A single phenylalanine is the only aromatic residue in this site on Ranaspumin-5. It shares the surface with a pair of neighbouring cysteines and a mix of acidic, basic and polar side chains.

Target sequence: MGAPGGAAGPLLVLNILGSVVHETKPPEGVNLALKGIASSDSIASNGSVTGLAAKAIDGIRVSDFFKGHCSLTNGLNNPTWWKVDLKKSYKISSVFVTNRDDCCTERLLHAEIRIGSNPDHNHNPICAEVKTVASSNIGFCCGGMEGRYVSVSVPRKEQLSLCEVEVYGDLKKVLHCA

Starting design, a 71-residue minibinder: QNLTIEQVARQIHKIAKDIKDKKIARKKLKDFKKIVEKQFKEGVFSELEQKQILRYFKKNFKEVDEEIKKQ

The two are predicted to dock like this:
Amino acid sequence: MGAPGGAAGPLLVLNILGSVVHETKPPEGVNLALKGIASSDSIASNGSVTGLAAKAIDGIRVSDFFKGHCSLTNGLNNPTWWKVDLKKSYKISSVFVTNRDDCCTERLLHAEIRIGSNPDHNHNPICAEVKTVASSNIGFCCGGMEGRYVSVSVPRKEQLSLCEVEVYGDLKKVLHCA
Amino acid sequence: QNLTIEQVARQIHKIAKDIKDKKIARKKLKDFKKIVEKQFKEGVFSELEQKQILRYFKKNFKEVDEEIKKQ
Repeated sequence: MGAPGGAAGPLLVLNILGSVVHETKPPEGVNLALKGIASSDSIASNGSVTGLAAKAIDGIRVSDFFKGHCSLTNGLNNPTWWKVDLKKSYKISSVFVTNRDDCCTERLLHAEIRIGSNPDHNHNPICAEVKTVASSNIGFCCGGMEGRYVSVSVPRKEQLSLCEVEVYGDLKKVLHCA
Repeated sequence: QNLTIEQVARQIHKIAKDIKDKKIARKKLKDFKKIVEKQFKEGVFSELEQKQILRYFKKNFKEVDEEIKKQ
């Protein structure tokens, strides 16, 4: 028996009732996060590489932290968080997250992706929870949830690193997930 | 002294990228891997951490080997 039949197959993305990682073609619409303003609970460095919050919305999906395109928090806060202010409220169809893969991939497990109008992300509803880190790029269907703020928070004391966060949606219409 | 997983990842990257002579870089990666694998046996790293470390070594060995072949 040669190669398994599941190699390189796409992952499914479900609606908000049970989000699943999906890696097929690019989602509909534009990545709204590229023009947003990112912040995080803290900023840490490893060697000469500083994990600024804005690196997670620089448009570059490189998952090796040391190539300089990932955010990093310092691990002193419970919870640890990152967020983007999209500057306007959109109907958010999907959020894609690129995790670091040079180490420490498990740090993203049980991260909550929240979308809403509150600048305090703790008061915004949950779109999805990260239940697996088997793939460094993880997509979630958010079903048209309205929000200006998108956050990724891990509900424990941890270092959070995000190499890219992409937000797809539209001002007026609900775009399809998948 | 026990290494952290972040220190291991940083050192792998530094050896692979910063050393100009890539044949020397390859040798130093190999030597560092032996040091890290000793700490695997000493229980410094979880099974998941060991898998992540070995994957990052493999990625960097591949990149170094490709650079050597371009010479």

The binder's first helix lies against the target's Phe66, Cys103 and Cys104, while its third helix meets Asp64, Lys67 and the stretch from Asp101 to Glu106. Each step makes one mutation in the parent sequence, meaning the best design so far. Every structure and outcome here comes from computer prediction, not from measurement.

## Step 1: Arginine in place of Lys59

Lys59, on the binder's third helix, forms a salt bridge with the target's Asp101. With arginine there, predicted binding is improved, and the variant becomes the parent sequence. The salt bridge persists, and arginine's broad, flat guanidinium group may pair with the carboxylate better than lysine's amine does.

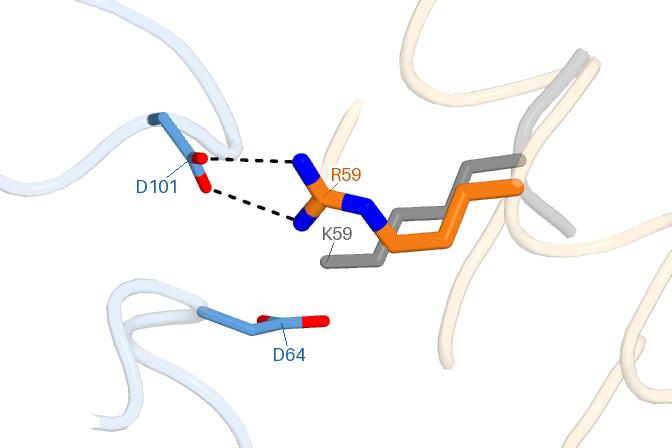
Arginine in place of Lys59 near Asp64 and Asp101, with the old side chain gray, the new one orange and target residues blue. The close-ups each come from a single predicted structure, whose polar contacts are dashed; the text goes by what most predictions agree on, which may be fewer bonds.

## Step 2: Methionine in place of Glu6

On the first helix, Glu6 forms salt bridges with the target's Arg100 and Arg107, hydrogen bonds to Asn46 and touches both cysteines. Computed binding goes down sharply with methionine, and the parent sequence stays. The variant cannot be placed reliably on the target, probably because a nonpolar side chain leaves the arginines without a countercharge.

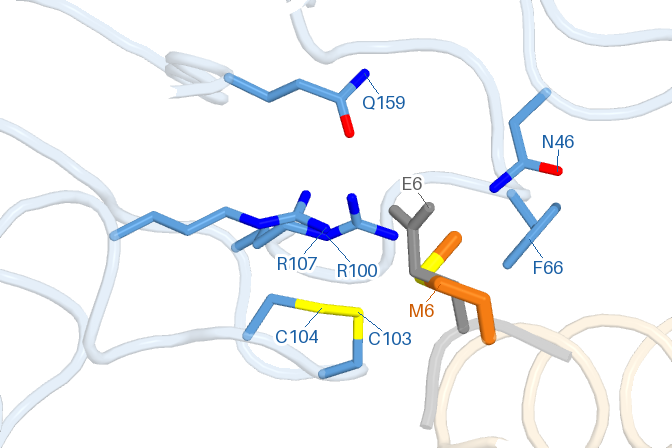
Methionine in place of Glu6, with the target's Asn46, Arg100, Cys103, Cys104 and Arg107.

## Step 3: Lysine in place of Tyr56

Tyr56, on the third helix, rests against the target's Asp64 and Asp102 and hydrogen bonds to Asp64. Lysine greatly reduces predicted binding and is discarded. The resulting arrangement of the complex is uncertain. A positive charge might seem suited to these aspartates, but it apparently cannot replace the ring and its hydroxyl.

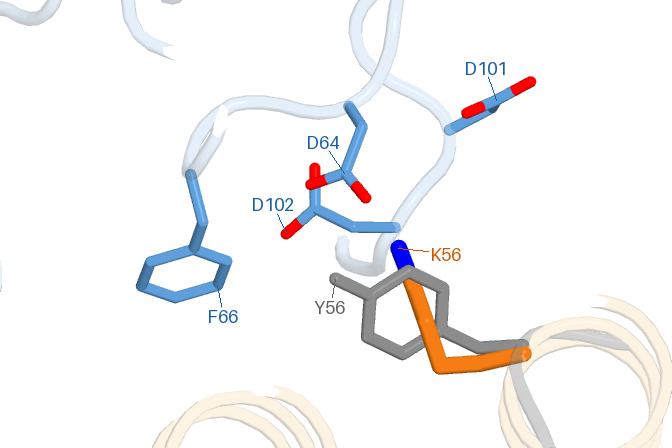
Lysine in place of Tyr56, overlaid on the parent's pose near the target's Asp64, Phe66, Asp101 and Asp102.

## Step 4: Leucine in place of Arg10

The binder's Arg10, on the first helix, hydrogen bonds to the target's Asn46 and leans on Phe66. Computed binding goes up with leucine, which is carried forward. Leu10 gives up the hydrogen bond but touches both Gly47 and Phe66. A compact hydrophobic group likely suits the aromatic ring better than a long, charged one.

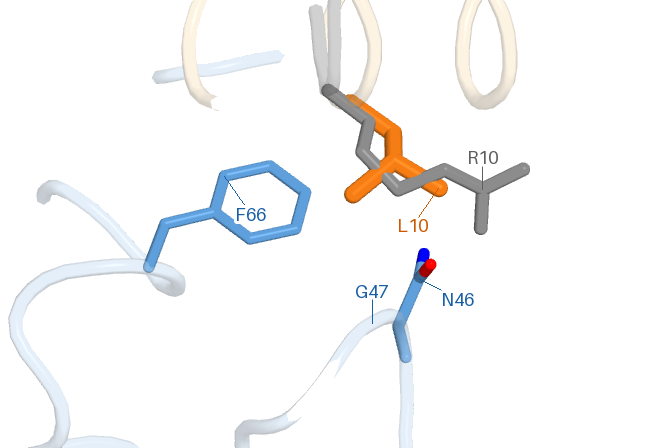
Leucine in place of Arg10 beside the target's Asn46, Gly47 and Phe66.

## Step 5: Tryptophan in place of Glu63

Further along the third helix, Glu63 makes a salt bridge with the target's Lys67. Predicted binding is reduced by tryptophan, so the glutamate remains. The indole ring finds no lasting contact with the target, suggesting that a charge pair is lost for nothing in return.

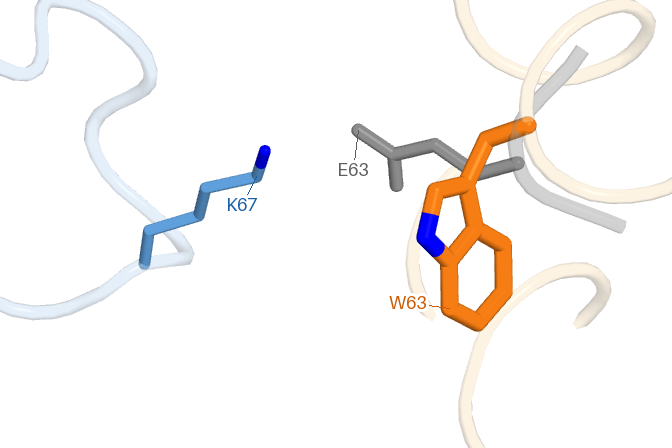
Tryptophan in place of Glu63, shown with the target's Lys67.

## Step 6: Asparagine in place of Glu6

In the current parent sequence, Glu6 pairs with the target's Arg107 and lies against Cys103 and Cys104. Asparagine causes a large drop in computed binding and is not kept. No dependable binding mode emerges. The side chain is polar, but it is shorter and neutral, and either difference could matter.

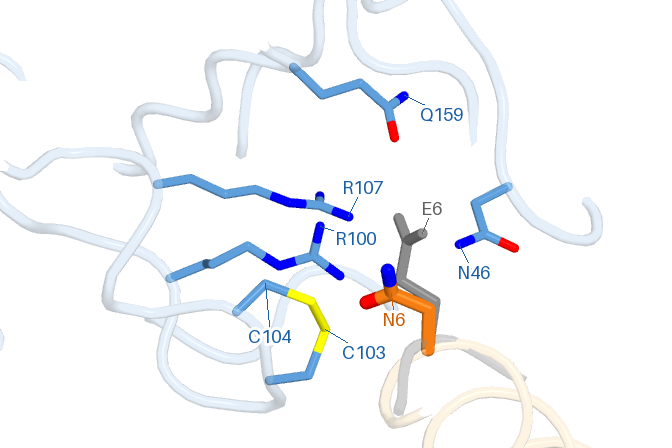
Asparagine in place of Glu6, overlaid on the parent's pose near the target's Asn46, Arg100, Cys103, Cys104 and Arg107.

## Step 7: Tryptophan in place of Gln52

Gln52, on the third helix, touches the target's Cys103 and Thr105 and hydrogen bonds to Thr105 and the backbone of Cys104. With tryptophan, predicted binding is greatly reduced, and the parent sequence stands. Trp52 still bonds to Thr105 and reaches Glu106, but loses its hold on the cysteines. The ring is probably too bulky to approach that backbone.

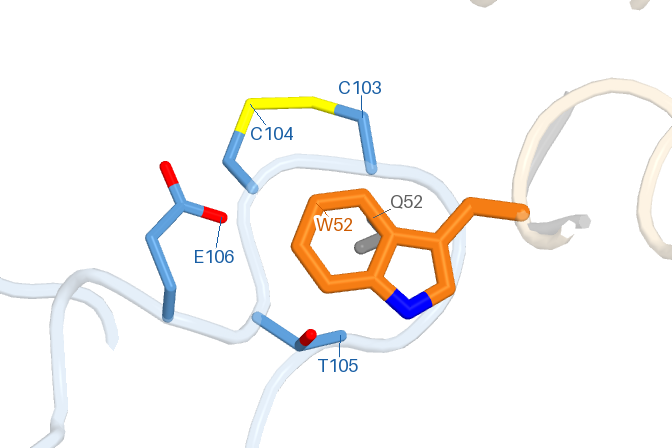
Tryptophan in place of Gln52 alongside the target's Cys103, Cys104, Thr105 and Glu106.

## Step 8: Lysine in place of Arg55

From the third helix, Arg55 hydrogen bonds to the backbone of the target's Asp101. Lysine leaves predicted binding essentially unchanged and is not adopted. Lys55 has no stable target partner, while the binder's Arg59 gains a salt bridge with the target's Asp64. The gain may offset the loss, or the original bond may contribute little.

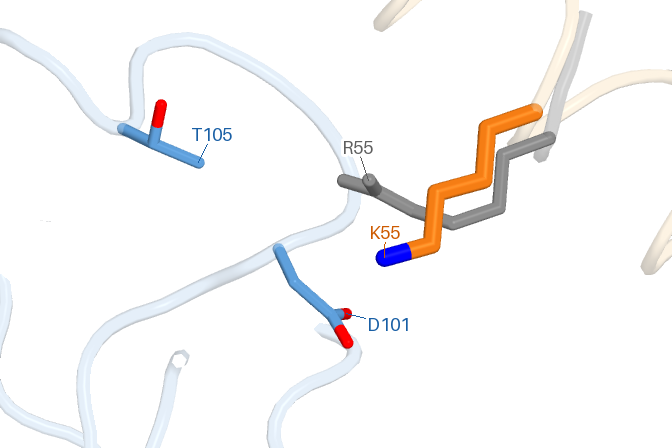
Lysine in place of Arg55, with the target's Asp101 and Thr105.

## Step 9: Lysine in place of Arg59

This mutation reverses step 1, now with Leu10 present, at a position where arginine pairs with the target's Asp101. Computed binding goes down, so Arg59 stays. Lysine keeps the salt bridge but also sits near the target's positive Lys67. That repulsion may add to a poorer fit with the aspartate, and both comparisons favor arginine.

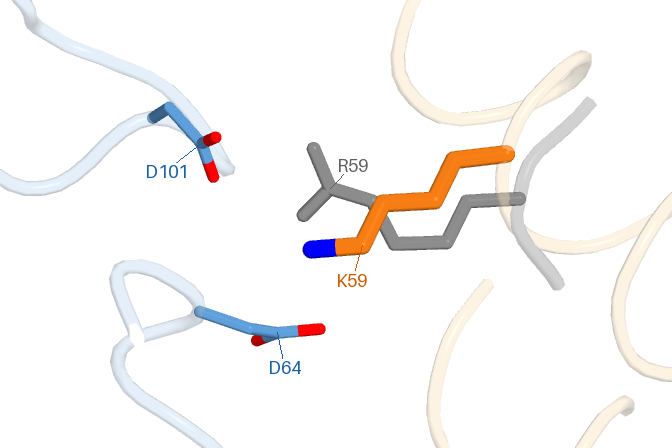
Lysine in place of Arg59 near the target's Asp64 and Asp101.

## Step 10: Phenylalanine in place of Glu63

The binder's Glu63 is still paired with the target's Lys67. Phenylalanine reduces predicted binding and is set aside. Like tryptophan, it makes no persistent target contact, so this spot seems to offer a charge partner but no surface for an aromatic ring.

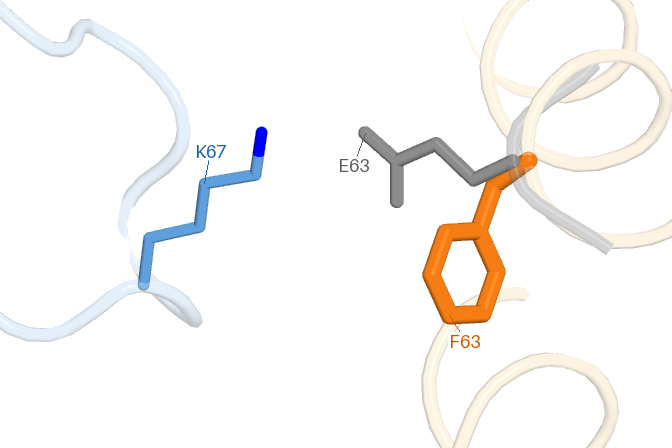
Phenylalanine in place of Glu63, shown with the target's Lys67.

## Step 11: Glutamine in place of Glu6

Glutamine has nearly the same shape as Glu6, which touches the target's cysteines and forms a salt bridge with Arg107. Computed binding falls steeply, and the parent sequence is retained. The binder's position on the target becomes uncertain. Because side-chain length is preserved, this comparison points to the negative charge as the important feature.

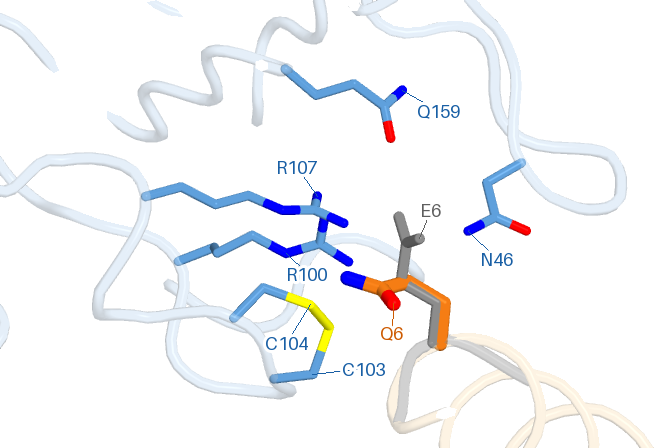
Glutamine in place of Glu6, overlaid on the parent's pose near the target's Asn46, Arg100, Cys103, Cys104 and Arg107.

## Step 12: Lysine in place of Glu6

Here the charge is reversed where the binder meets the target's Arg107, Cys103 and Cys104. Predicted binding is far weaker, and the mutation is dropped. Again no trustworthy complex results. Lysine cannot form the salt bridge and would presumably be repelled by the target's arginines.

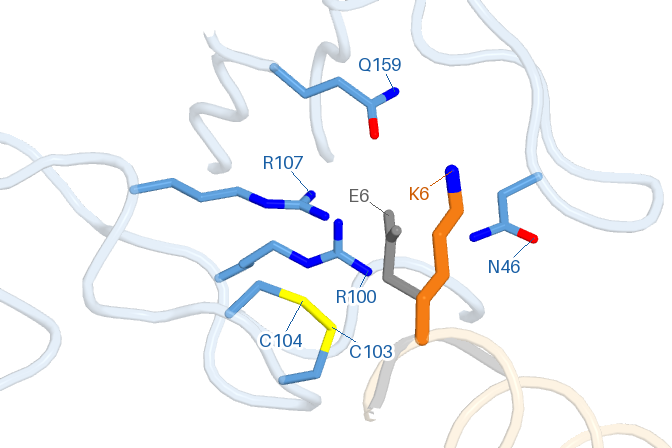
Lysine in place of Glu6, overlaid on the parent's pose near the target's Asn46, Arg100, Cys103, Cys104 and Arg107.

## Step 13: Aspartate in place of Gln52

The binder's Gln52 sits against the target's Cys103 and Thr105, hydrogen bonding to Thr105 and the Cys104 backbone. With aspartate, computed binding goes up by a large margin, making this the new parent sequence.

Asp52 keeps those contacts and adds a hydrogen bond to the Thr105 backbone. The first helix gains contacts too: Ile5 with the target's Cys104, Ala9 with Cys103, and Glu6 through a backbone hydrogen bond with Asn46. A short carboxylate is a good acceptor for backbone NH groups and may let the whole binder settle closer.

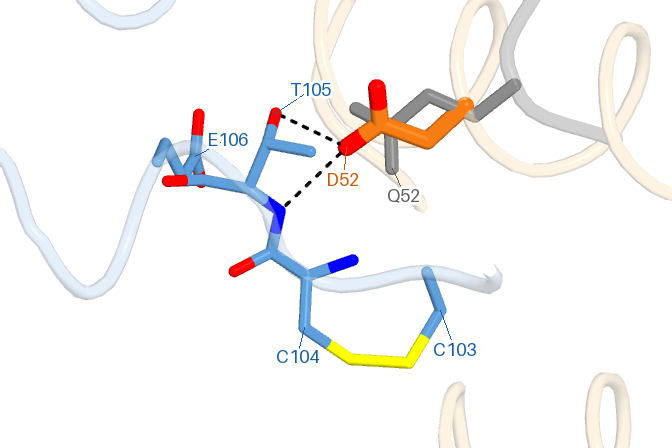
Aspartate in place of Gln52 alongside the target's Cys103, Cys104, Thr105 and Glu106.

## Step 14: Histidine in place of Glu6

Glu6 now hydrogen bonds to the target's Asn46 and forms salt bridges with Arg100 and Arg107. Histidine sharply reduces predicted binding and is rejected. Even with Asp52 present, the binder cannot be positioned with confidence. Histidine can hydrogen bond, but like the earlier replacements it lacks the negative charge that seems necessary here.

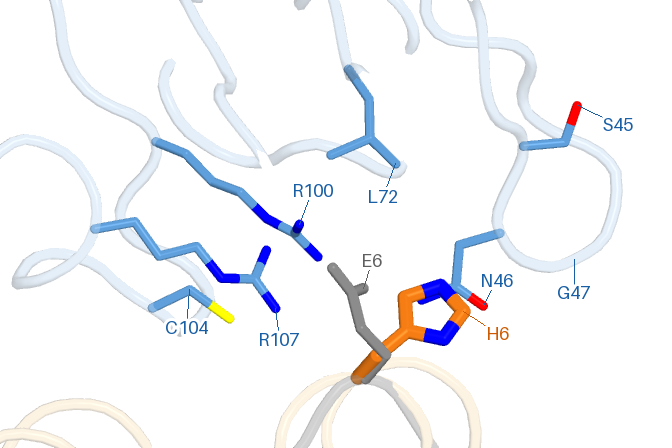
Histidine in place of Glu6, overlaid on the parent's pose near the target's Asn46, Leu72, Arg100, Cys104 and Arg107.

## Step 15: Serine in place of Ala9

Ala9, on the first helix, nestles against the target's Phe66 and Cys103. Computed binding holds about level with serine, so alanine stays. Ser9 keeps both contacts and hydrogen bonds to the side chain and backbone of the target's Asp102. The cost of taking these polar groups out of water may cancel what the new bonds provide.

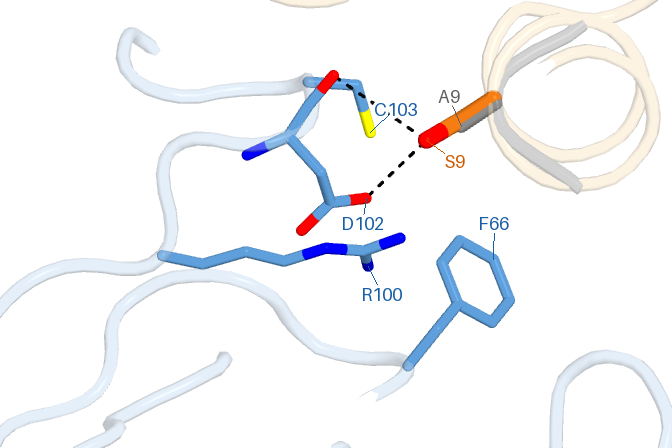
Serine in place of Ala9 among the target's Phe66, Arg100, Asp102 and Cys103.

## Step 16: Isoleucine in place of Leu48

Near the start of the third helix, Leu48 lies against the target's Glu106. Predicted binding is effectively unchanged by isoleucine, and leucine is retained. Ile48 touches the same residue, suggesting that this contact is insensitive to where the side chain branches.

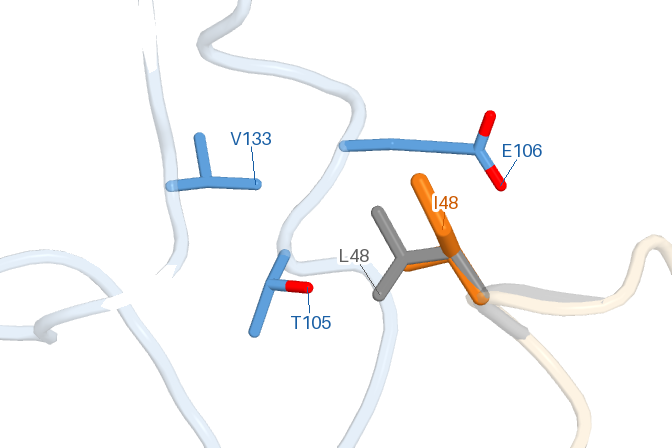
Isoleucine in place of Leu48 near the target's Thr105, Glu106 and Val133.

## Step 17: Lysine in place of Tyr56

The mutation from step 3 is repeated with Leu10 and Asp52 present, while Tyr56 still contacts the target's Asp64 and Asp102. Computed binding goes down markedly, and the tyrosine stays.

This time Lys56 forms a salt bridge with Asp102 but loses Asp64. Elsewhere, the binder's Glu6 and Glu49 gain contacts with the target's Arg107 and Glu106, respectively. These apparently cannot make up for tyrosine's broad ring and its hydrogen bond.

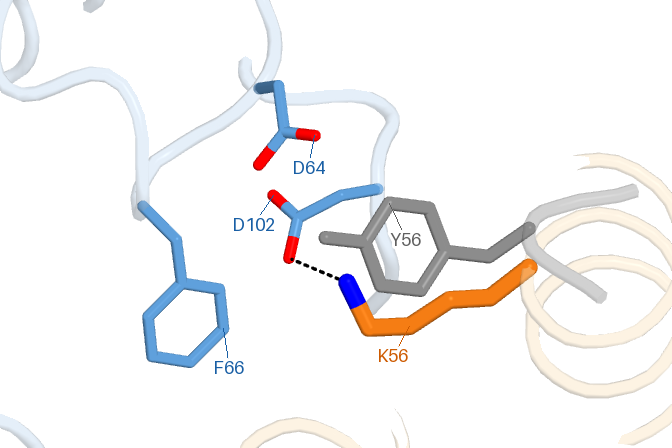
Lysine in place of Tyr56 beside the target's Asp64, Phe66 and Asp102.

## What this target asks of a binder

The best design comes from step 13 and carries Leu10, Asp52 and Arg59. Its interface is modelled with confidence, and its predicted binding is greatly improved over the start.

Final sequence: QNLTIEQVALQIHKIAKDIKDKKIARKKLKDFKKIVEKQFKEGVFSELEQKDILRYFKRNFKEVDEEIKKQ

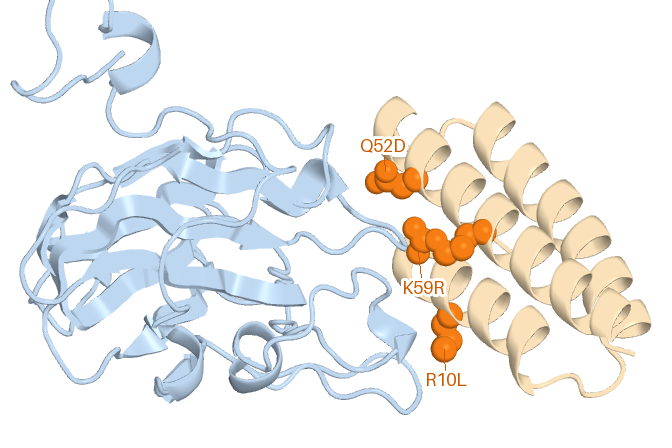
The final complex, with the target pale blue, the binder pale orange and the side chains that differ from the start as orange spheres.

On the binder's first helix, the predictions favor glutamate at position 6, facing the target's Arg100 and Arg107. Every neutral or positive replacement tried there is heavily penalized. Around the target's Phe66 and cysteines, they favor leucine over arginine at position 10 and accept either alanine or serine at 9. The binder's Ile5 and His13 also touch this patch but are untested.

On the third helix, they favor a short acidic residue at position 52 to hydrogen bond with the target's Cys104 and Thr105, tyrosine at 56 against Asp64 and Asp102, and arginine at 59 to pair with Asp101. Positions 48 and 55 tolerate the conservative swaps tried. Glutamate is preferred to aromatic residues at 63, although its salt bridge with the target's Lys67 is not evident in the final model.

The changes to avoid, by these predictions, are removing the negative charge at 6, a bulky ring at 52, lysine at 56 or 59, and aromatic residues at 63.